Q: The target is the fibronectin type-III domain of human receptor-type tyrosine-protein phosphatase beta, and the binder is a nanobody. Every structure and every binding outcome discussed here is computed, not measured.
Target, numbered from 1 along the chain: PLAVLQLRVKHANETSLSIMWQTPVAEWEKYIISLADRDLLLIHKSLSKDAKEFTFTDLVPGRKYMATVTSISGDLKNSSSVKGRT
Starting nanobody, numbered the same way: EVQLVESGGGLVQPGGSLRLSCAASDYTGGLYLMGWYRQAPGKGREFVAAIDYDLLPLYADSVKGRFTISRDNSKNTVYLQMNSLRAEDTAVYYCAANLLGSSFKFYWGQGTQVTVSS

A model of the two together, with the target as the first chain:
Amino acid sequence: PLAVLQLRVKHANETSLSIMWQTPVAEWEKYIISLADRDLLLIHKSLSKDAKEFTFTDLVPGRKYMATVTSISGDLKNSSSVKGRT
Amino acid sequence: EVQLVESGGGLVQPGGSLRLSCAASDYTGGLYLMGWYRQAPGKGREFVAAIDYDLLPLYADSVKGRFTISRDNSKNTVYLQMNSLRAEDTAVYYCAANLLGSSFKFYWGQGTQVTVSS
């Protein structure tokens, strides 16, 4: 599968970060969403193919995070990432 | 307070295998992510692998195809099967976990030494 398009921060406040994207050009089955603080993986979960946005909550204020959306088709995958700040 | 206890480290020849275990106790909520990080002498901490409550794994590129993470939710225990070990895998391996609903609060084990040497 190809990565999601136009992955970007939708909005953020002191304790949350919302991201949004457009569906990949090629076929895919689902997404995996991840959030990291440098080397520390905080969130790793699957989302349905219908998802076009996700909001991370309970975050530390004033912190930079790397959010990654991974498109899955069988054993194949592709990813796009964006940095966000609370 | 959550406590994590690692076991399974040791000395092994290149190409060998080890299986690490990490058991969690003294927790008041469900554990969300459980995983492994490592630190070699003189280097910073490095992500190795993690697995969530629904058994969705993630691996660092350096270990894909060689390491397998698994988890037994009934025992709140995470395992790391390390195959085809190389000298660069030598490090102290730390178990880490966070709680459901408090993803920023992490708990760490004391570490277990893995040494890959002839």
The first round makes two mutations to the nanobody: Y53D in CDR2 and F104A in CDR3. How does the pair fare?

A: With both in place, the nanobody is more likely to bind, by the model, so Y53D and F104A are carried forward. The contacts don't explain why. Neither Y53 nor D53 has a steady partner on the target. F104 rests against the target's D58 and V60, while A104 only grazes L42, D58 and V60, so the side chain gives up contact and the design still improves. Since the mutations arrive together, neither can be credited alone.

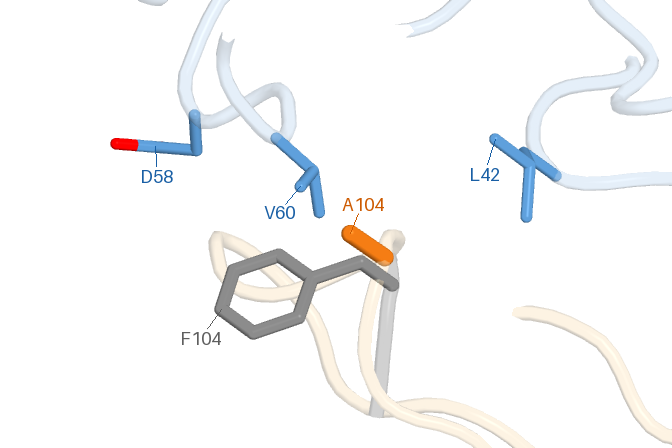
F104A in close-up, with the old side chain in gray, the new one in orange and target residues L42, D58 and V60 in blue. Dashes in these pictures mark polar contacts in a single prediction; the text counts only contacts that most of the models share.

Q: The next round puts L56Y in CDR2 and F106I in CDR3 on the working design. What does the model say?

A: It rates this version far less likely to bind, and the working design stays as it was. Before the change, the binder's L56 lies against the target's I32, H44 and K45, and F106 covers L40 and L42. Afterwards the model can't settle on a reliable placement, so there are no new contacts to interpret. Nor can the loss be assigned to either mutation.

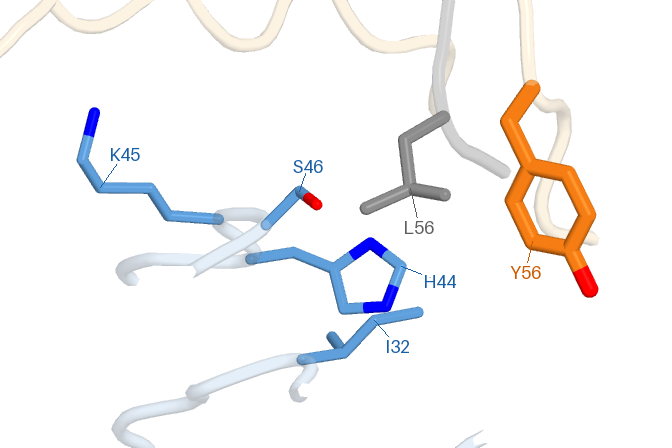
L56Y in close-up, with target residues I32, H44, K45 and S46.

Q: Now L56S in CDR2 together with S103W in CDR3. One side chain shrinks and the other grows. What is the result?

A: By the model, the double mutant is far less likely to bind, and it is dropped. S56 keeps only a slight touch on the target's I32 and H44, where L56 covers I32, H44 and K45. W103 gains a firm contact with I43, in place of S103's faint ones with L42 and I43. The backbone hydrogen bond from the binder's P57 to H44 also disappears. The added tryptophan contact evidently doesn't make up for the losses, though this round can't separate the two mutations.

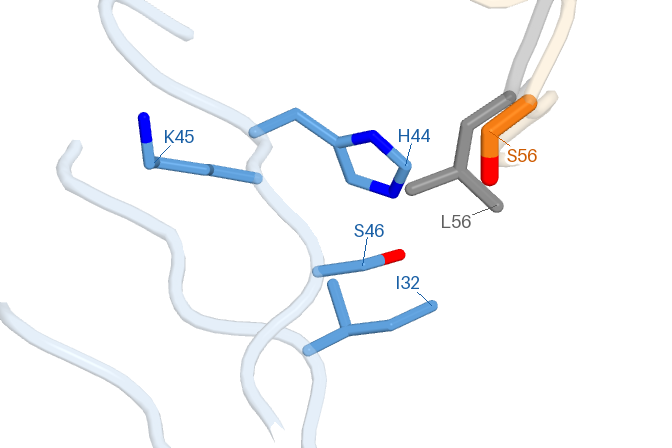
L56S in close-up, with target residues I32, H44, K45 and S46.

Q: The next round is a single mutation in CDR2, L58A. What does trimming this side chain do?

A: It leaves the nanobody more likely to bind, by the model, and L58A joins the working design. L58 packs against the target's L41 and H44, whereas A58 keeps only H44. Losing contact while improving suggests that a smaller side chain suits this spot better, perhaps because leucine is a little crowded there. That is an inference, as the contacts alone would not predict the gain.

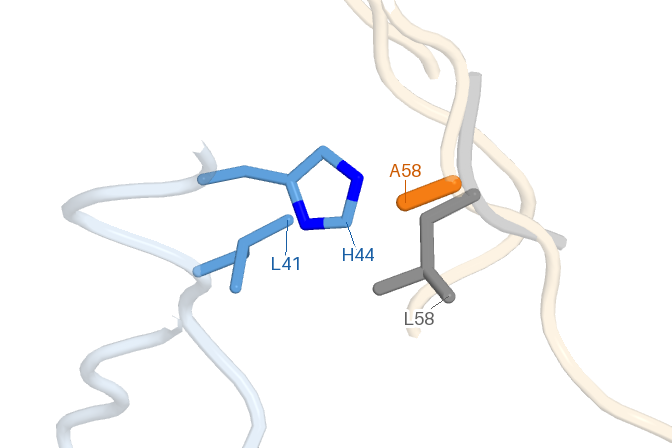
L58A in close-up, with target residues L41 and H44.

Q: L56S returns, this time alone and on the updated working design. How does it do?

A: Far less likely to bind, by the model, so L56 is kept. Here the loss belongs to L56S alone. The leucine's packing on the target's I32, H44 and K45 shrinks to light touches on I32, H44 and S46, and the whole pose shifts. The binder's D52 picks up packing and a hydrogen bond to H44, and L33 also reaches H44. In exchange, L33 leaves L41, and Y32 loses both its packing on I43 and its hydrogen bond to the backbone of H44. The likely reason is that serine is too small and polar to replace leucine's greasy cover.

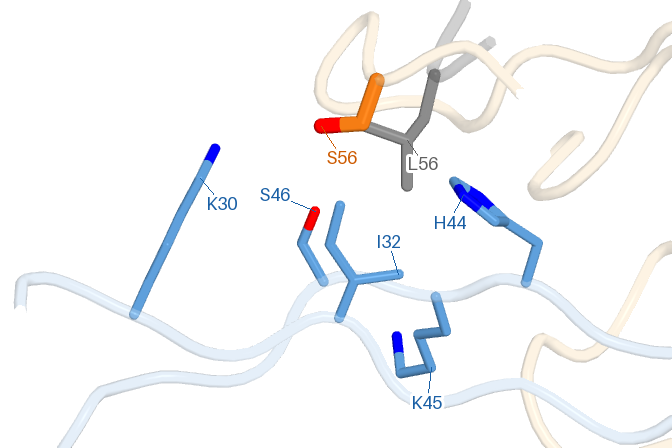
L56S in close-up, with target residues K30, I32, H44, K45 and S46.

Q: Next come Y32W in CDR1 and A58L in CDR2, the second restoring the original leucine. What happens to the working design?

A: It becomes far less likely to bind, by the model, and neither mutation is kept. W32 touches more of the target than Y32 did, lying against I43, H44 and K45, but it lacks the tyrosine's hydrogen bond to the backbone of H44. L58 regains L41 alongside H44. Elsewhere, the binder's L33 loses L42 while gaining H44, L56 loses K45, and the salt bridge between the binder's R45 and the target's D39 breaks. More contact at the mutated positions doesn't mean a better design here, and the contacts don't show which change costs most.

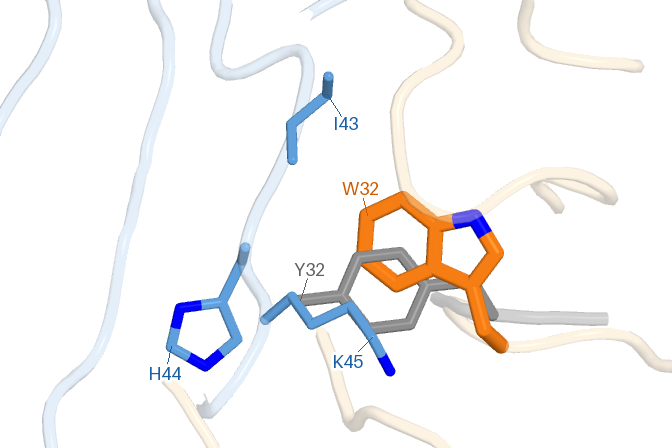
Y32W in close-up, the old binder laid onto the new pose, with target residues I43, H44 and K45.

Q: The same CDR1 position is tried with a charged residue, Y32R, on its own. What is the outcome?

A: The model finds it about as likely to bind as before, so the working design is unchanged. R32 still packs on the target's I43 but gives up the tyrosine's hydrogen bond to the backbone of H44. That bond therefore seems to carry little weight in the prediction.

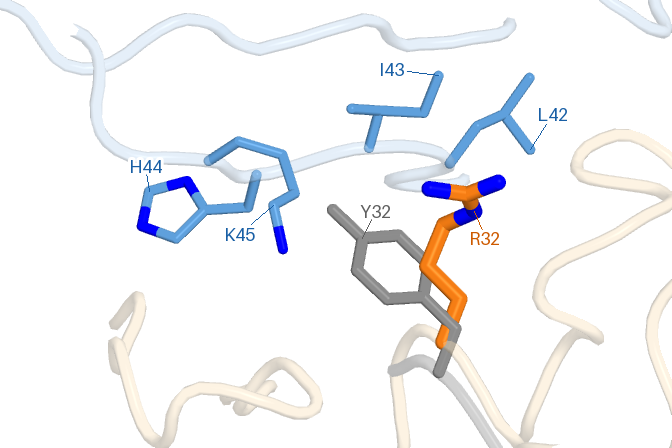
Y32R in close-up, with target residues L42, I43, H44 and K45.

Q: In CDR3, G101P swaps a flexible residue for a rigid one. Does the prediction move?

A: Hardly: the nanobody is about as likely to bind, by the model, and G101P is not adopted. The contacts do move, though. G101 barely meets the target's D58, while P101 packs on K45 in a shifted pose. The binder's D52 now forms a salt bridge with K45 and a hydrogen bond to the backbone of S46, and L33 reaches H44. Against that, L33 leaves L41, and Y32 loses I43 and its bond to H44. The gains and losses may roughly cancel.

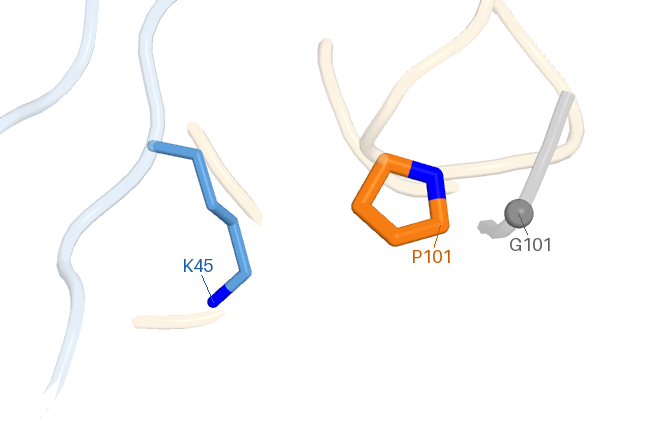
G101P in close-up, the old binder laid onto the new pose, with target residue K45.

Q: G101P is tried again, now paired with L33T in CDR1. How does this pair compare with the working design?

A: This time the nanobody is more likely to bind, by the model, and both mutations are carried forward. L33 packs on the target's L41, L42 and I43. T33 sits on I43 and H44 instead, and its side chain makes a hydrogen bond to the backbone of H44, something leucine's purely greasy side chain cannot do. P101 again packs on K45, where Y32 and D52 also gather, and D52 packs on H44 too. Y32's earlier contacts and the R45–D39 salt bridge are lost. As G101P alone changes little, the gain points to L33T or to the combination, but L33T is not tested by itself.

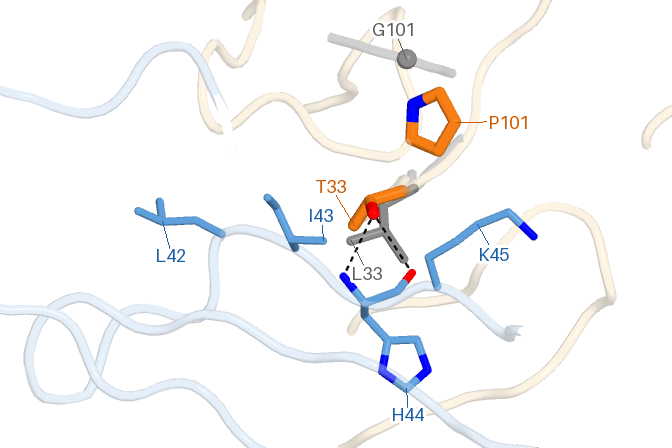
L33T and G101P in close-up, the old binder laid onto the new pose, with target residues L42, I43, H44 and K45.

Q: The next mutation is D52Q in CDR2, which removes a negative charge but keeps a polar side chain. What does the model make of it?

A: It predicts a nanobody far less likely to bind, and D52 stays. In the working design, D52 packs on the target's H44 and K45, forms a salt bridge with K45, and hydrogen-bonds to both the side chain and the backbone of S46. With Q52 no dependable pose emerges. A probable reason is charge, since neutral glutamine cannot form the salt bridge with the lysine.

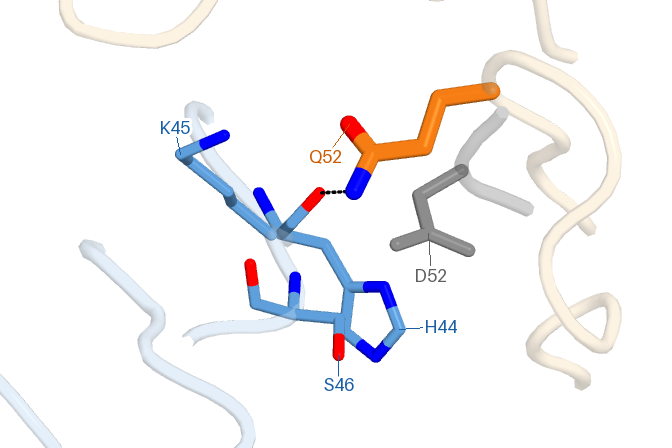
D52Q in close-up, with target residues H44, K45 and S46.

Q: Two small trims come together: D54A in CDR2 and A104G in CDR3. What is the verdict?

A: The trimmed version is far less likely to bind, by the model, and is set aside. D54 has a salt bridge with the target's K45 and a hydrogen bond to S46, while A54 holds nothing steadily. G104 keeps the backbone-to-backbone hydrogen bond with T57 but loses A104's packing on L42. The binder's T33 also loses its packing on I43 and H44, and D52 its packing on K45, though S103 gains D58. Losing an acid beside a lysine is a plausible cost, but the pairing leaves its share unknown.

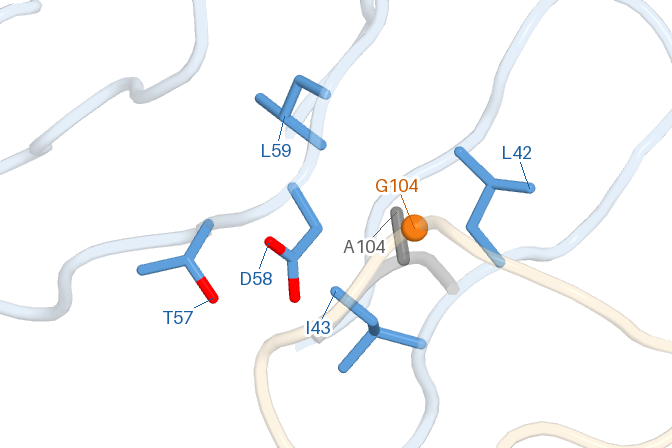
A104G in close-up, with target residues L42, I43, T57, D58 and L59.

Q: Two more CDR3 side chains are cut back, S102G and F106V. Where does that leave the design?

A: About as likely to bind, by the model, so nothing changes hands. S102 packs on the target's F54 and bonds to T57 through both its side chain and its backbone. G102 retains just the backbone-to-backbone bond with T57. V106 only brushes L42, where F106 packs firmly, and A104 loses L42 as well. The surviving backbone bond may matter more than the side-chain contacts given up.

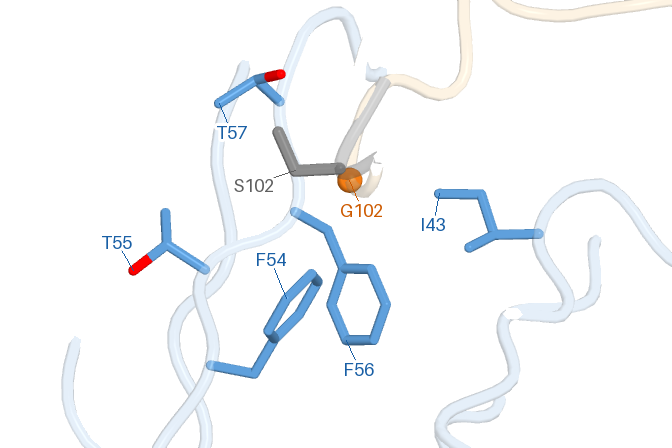
S102G in close-up, with target residues I43, F54, T55, F56 and T57.

Q: Back at CDR2, L56D replaces a greasy side chain with an acidic one. What follows?

A: The prediction barely changes: this nanobody is about as likely to bind, by the model, and L56 remains in the working design. D56 still packs on the target's I32, keeps the backbone hydrogen bond to H44, and adds a salt bridge with K30. Elsewhere, the binder's F47 gains L40 and A104 loses L42. The new charge pairing may offset the lost greasy bulk.

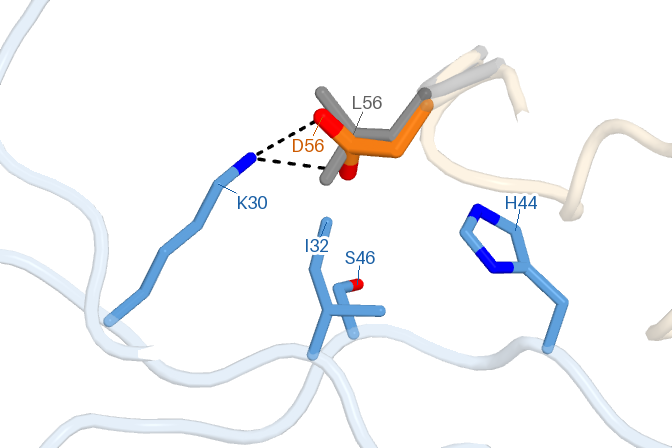
L56D in close-up, with target residues K30, I32, H44 and S46.

Q: Next, two neighbors in CDR2 change at once, P57H and A58W. Does the working design benefit?

A: No, it is far less likely to bind, by the model, and both mutations are dropped. P57 barely meets the target's H44, and H57 has no steady contact. W58 packs on H44, just as A58 does. Around them, the binder's Y32 loses K45, T33 loses I43 and D52 loses H44, while L56 gains S46. The bulky tryptophan may be pushing its neighbors out of place, though the histidine cannot be ruled out.

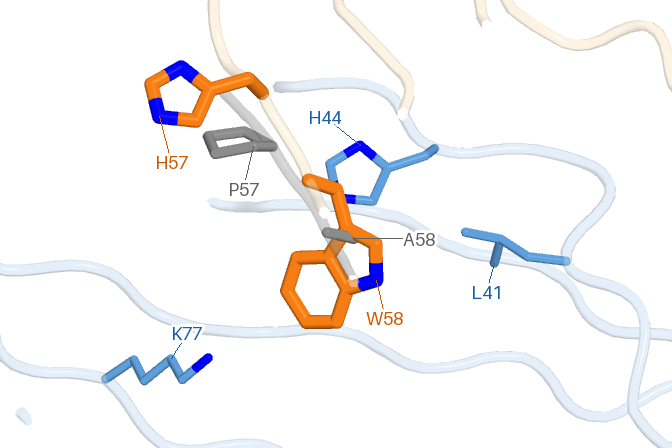
A58W and P57H in close-up, with target residues L41, H44 and K77.

Q: D52 is changed again, this time to glycine. What does D52G do?

A: By the model, it makes the nanobody far less likely to bind, so the aspartate stays. G52 just grazes the target's H44; the salt bridge with K45 and both bonds to S46 are gone. New hydrogen bonds from the binder's D54 to the backbone of S46 and from N98 to the backbone of L42 don't rescue it, nor does S103's packing on D58. Y32, T33 and Y37 also lose contacts with K45, H44 and L40 respectively. Glycine has no charge to offer the lysine, which is the likeliest reason.

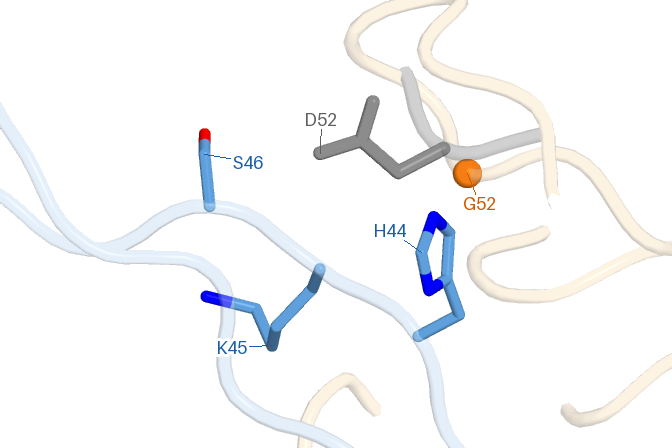
D52G in close-up, with target residues H44, K45 and S46.

Q: In CDR3, S103D adds a negative charge. How is it rated?

A: As far less likely to bind, by the model, and S103 is retained. S103 hydrogen-bonds to the target's D58, but with D103 the model finds no trustworthy pose. Two acids facing each other would tend to repel, which probably explains the drop.

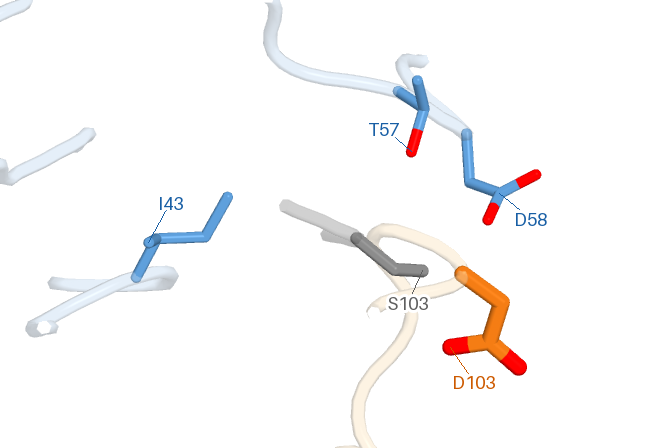
S103D in close-up, the variant laid onto the earlier design's pose, with target residues I43, T57 and D58.

Q: The next pair is in CDR2, I51L and L56P. What becomes of the working design?

A: It turns far less likely to bind, by the model, and stays without them. I51 barely touches the target's H44, whereas L56 packs on I32 and makes a backbone hydrogen bond to H44. The mutant yields no reliable pose. Rigid proline may disturb that backbone contact, but I51L comes with it, so the cause remains open.

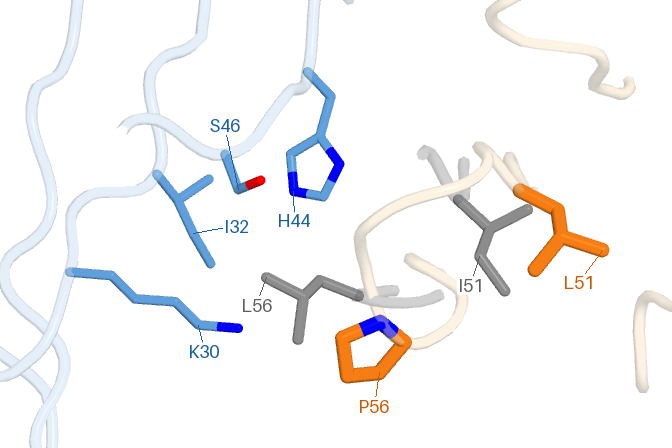
L56P and I51L in close-up, with target residues K30, I32, H44 and S46.

Q: Which design is best overall, and what sets it apart?

A: It is the one carrying Y53D, F104A, L58A, L33T and G101P. It is far more likely to bind than the starting nanobody, by the model, and its predicted interface is confident. D52, D53 and D54 all form salt bridges with the target's K45.
Best design: EVQLVESGGGLVQPGGSLRLSCAASDYTGGLYTMGWYRQAPGKGREFVAAIDDDLLPAYADSVKGRFTISRDNSKNTVYLQMNSLRAEDTAVYYCAANLLPSSAKFYWGQGTQVTVSS

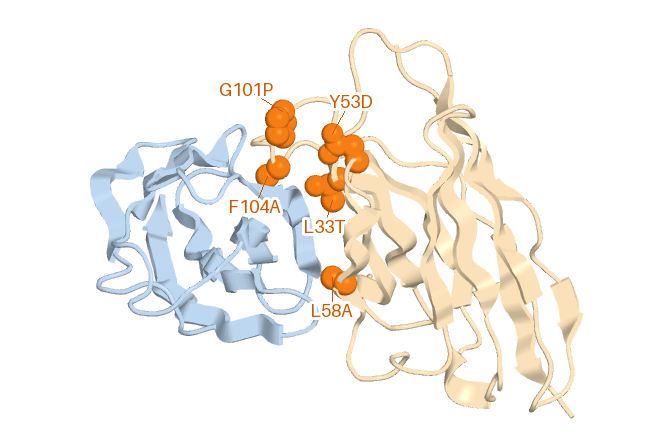
The whole final complex, with the target in pale blue, the binder in pale orange and the side chains that differ from the start as orange spheres.

Q: What, then, does this target want from a binder?

A: The predictions favor acids in CDR2 facing the target's K45. Position 52 is the clearest case, as both glutamine and glycine fail there. D54 probably helps too, though it is tested only alongside A104G, and D53 arrives with F104A.

Position 56 should cover I32. Leucine does this, and aspartate serves about as well while reaching K30. Serine is best avoided, and tyrosine and proline fail only in pairs. Position 58, beside H44, favors small alanine; leucine is worse, and tryptophan fails alongside P57H.

At position 33, threonine looks useful for its bond to the backbone of H44, though it is tested only with G101P. Near D58, position 103 should keep its serine and avoid an acid. Positions 32, 102 and 106 look more forgiving: arginine is tolerated at 32, as are glycine and valine together at the other two. Above all, a larger side chain or an extra contact is no guarantee of a better prediction.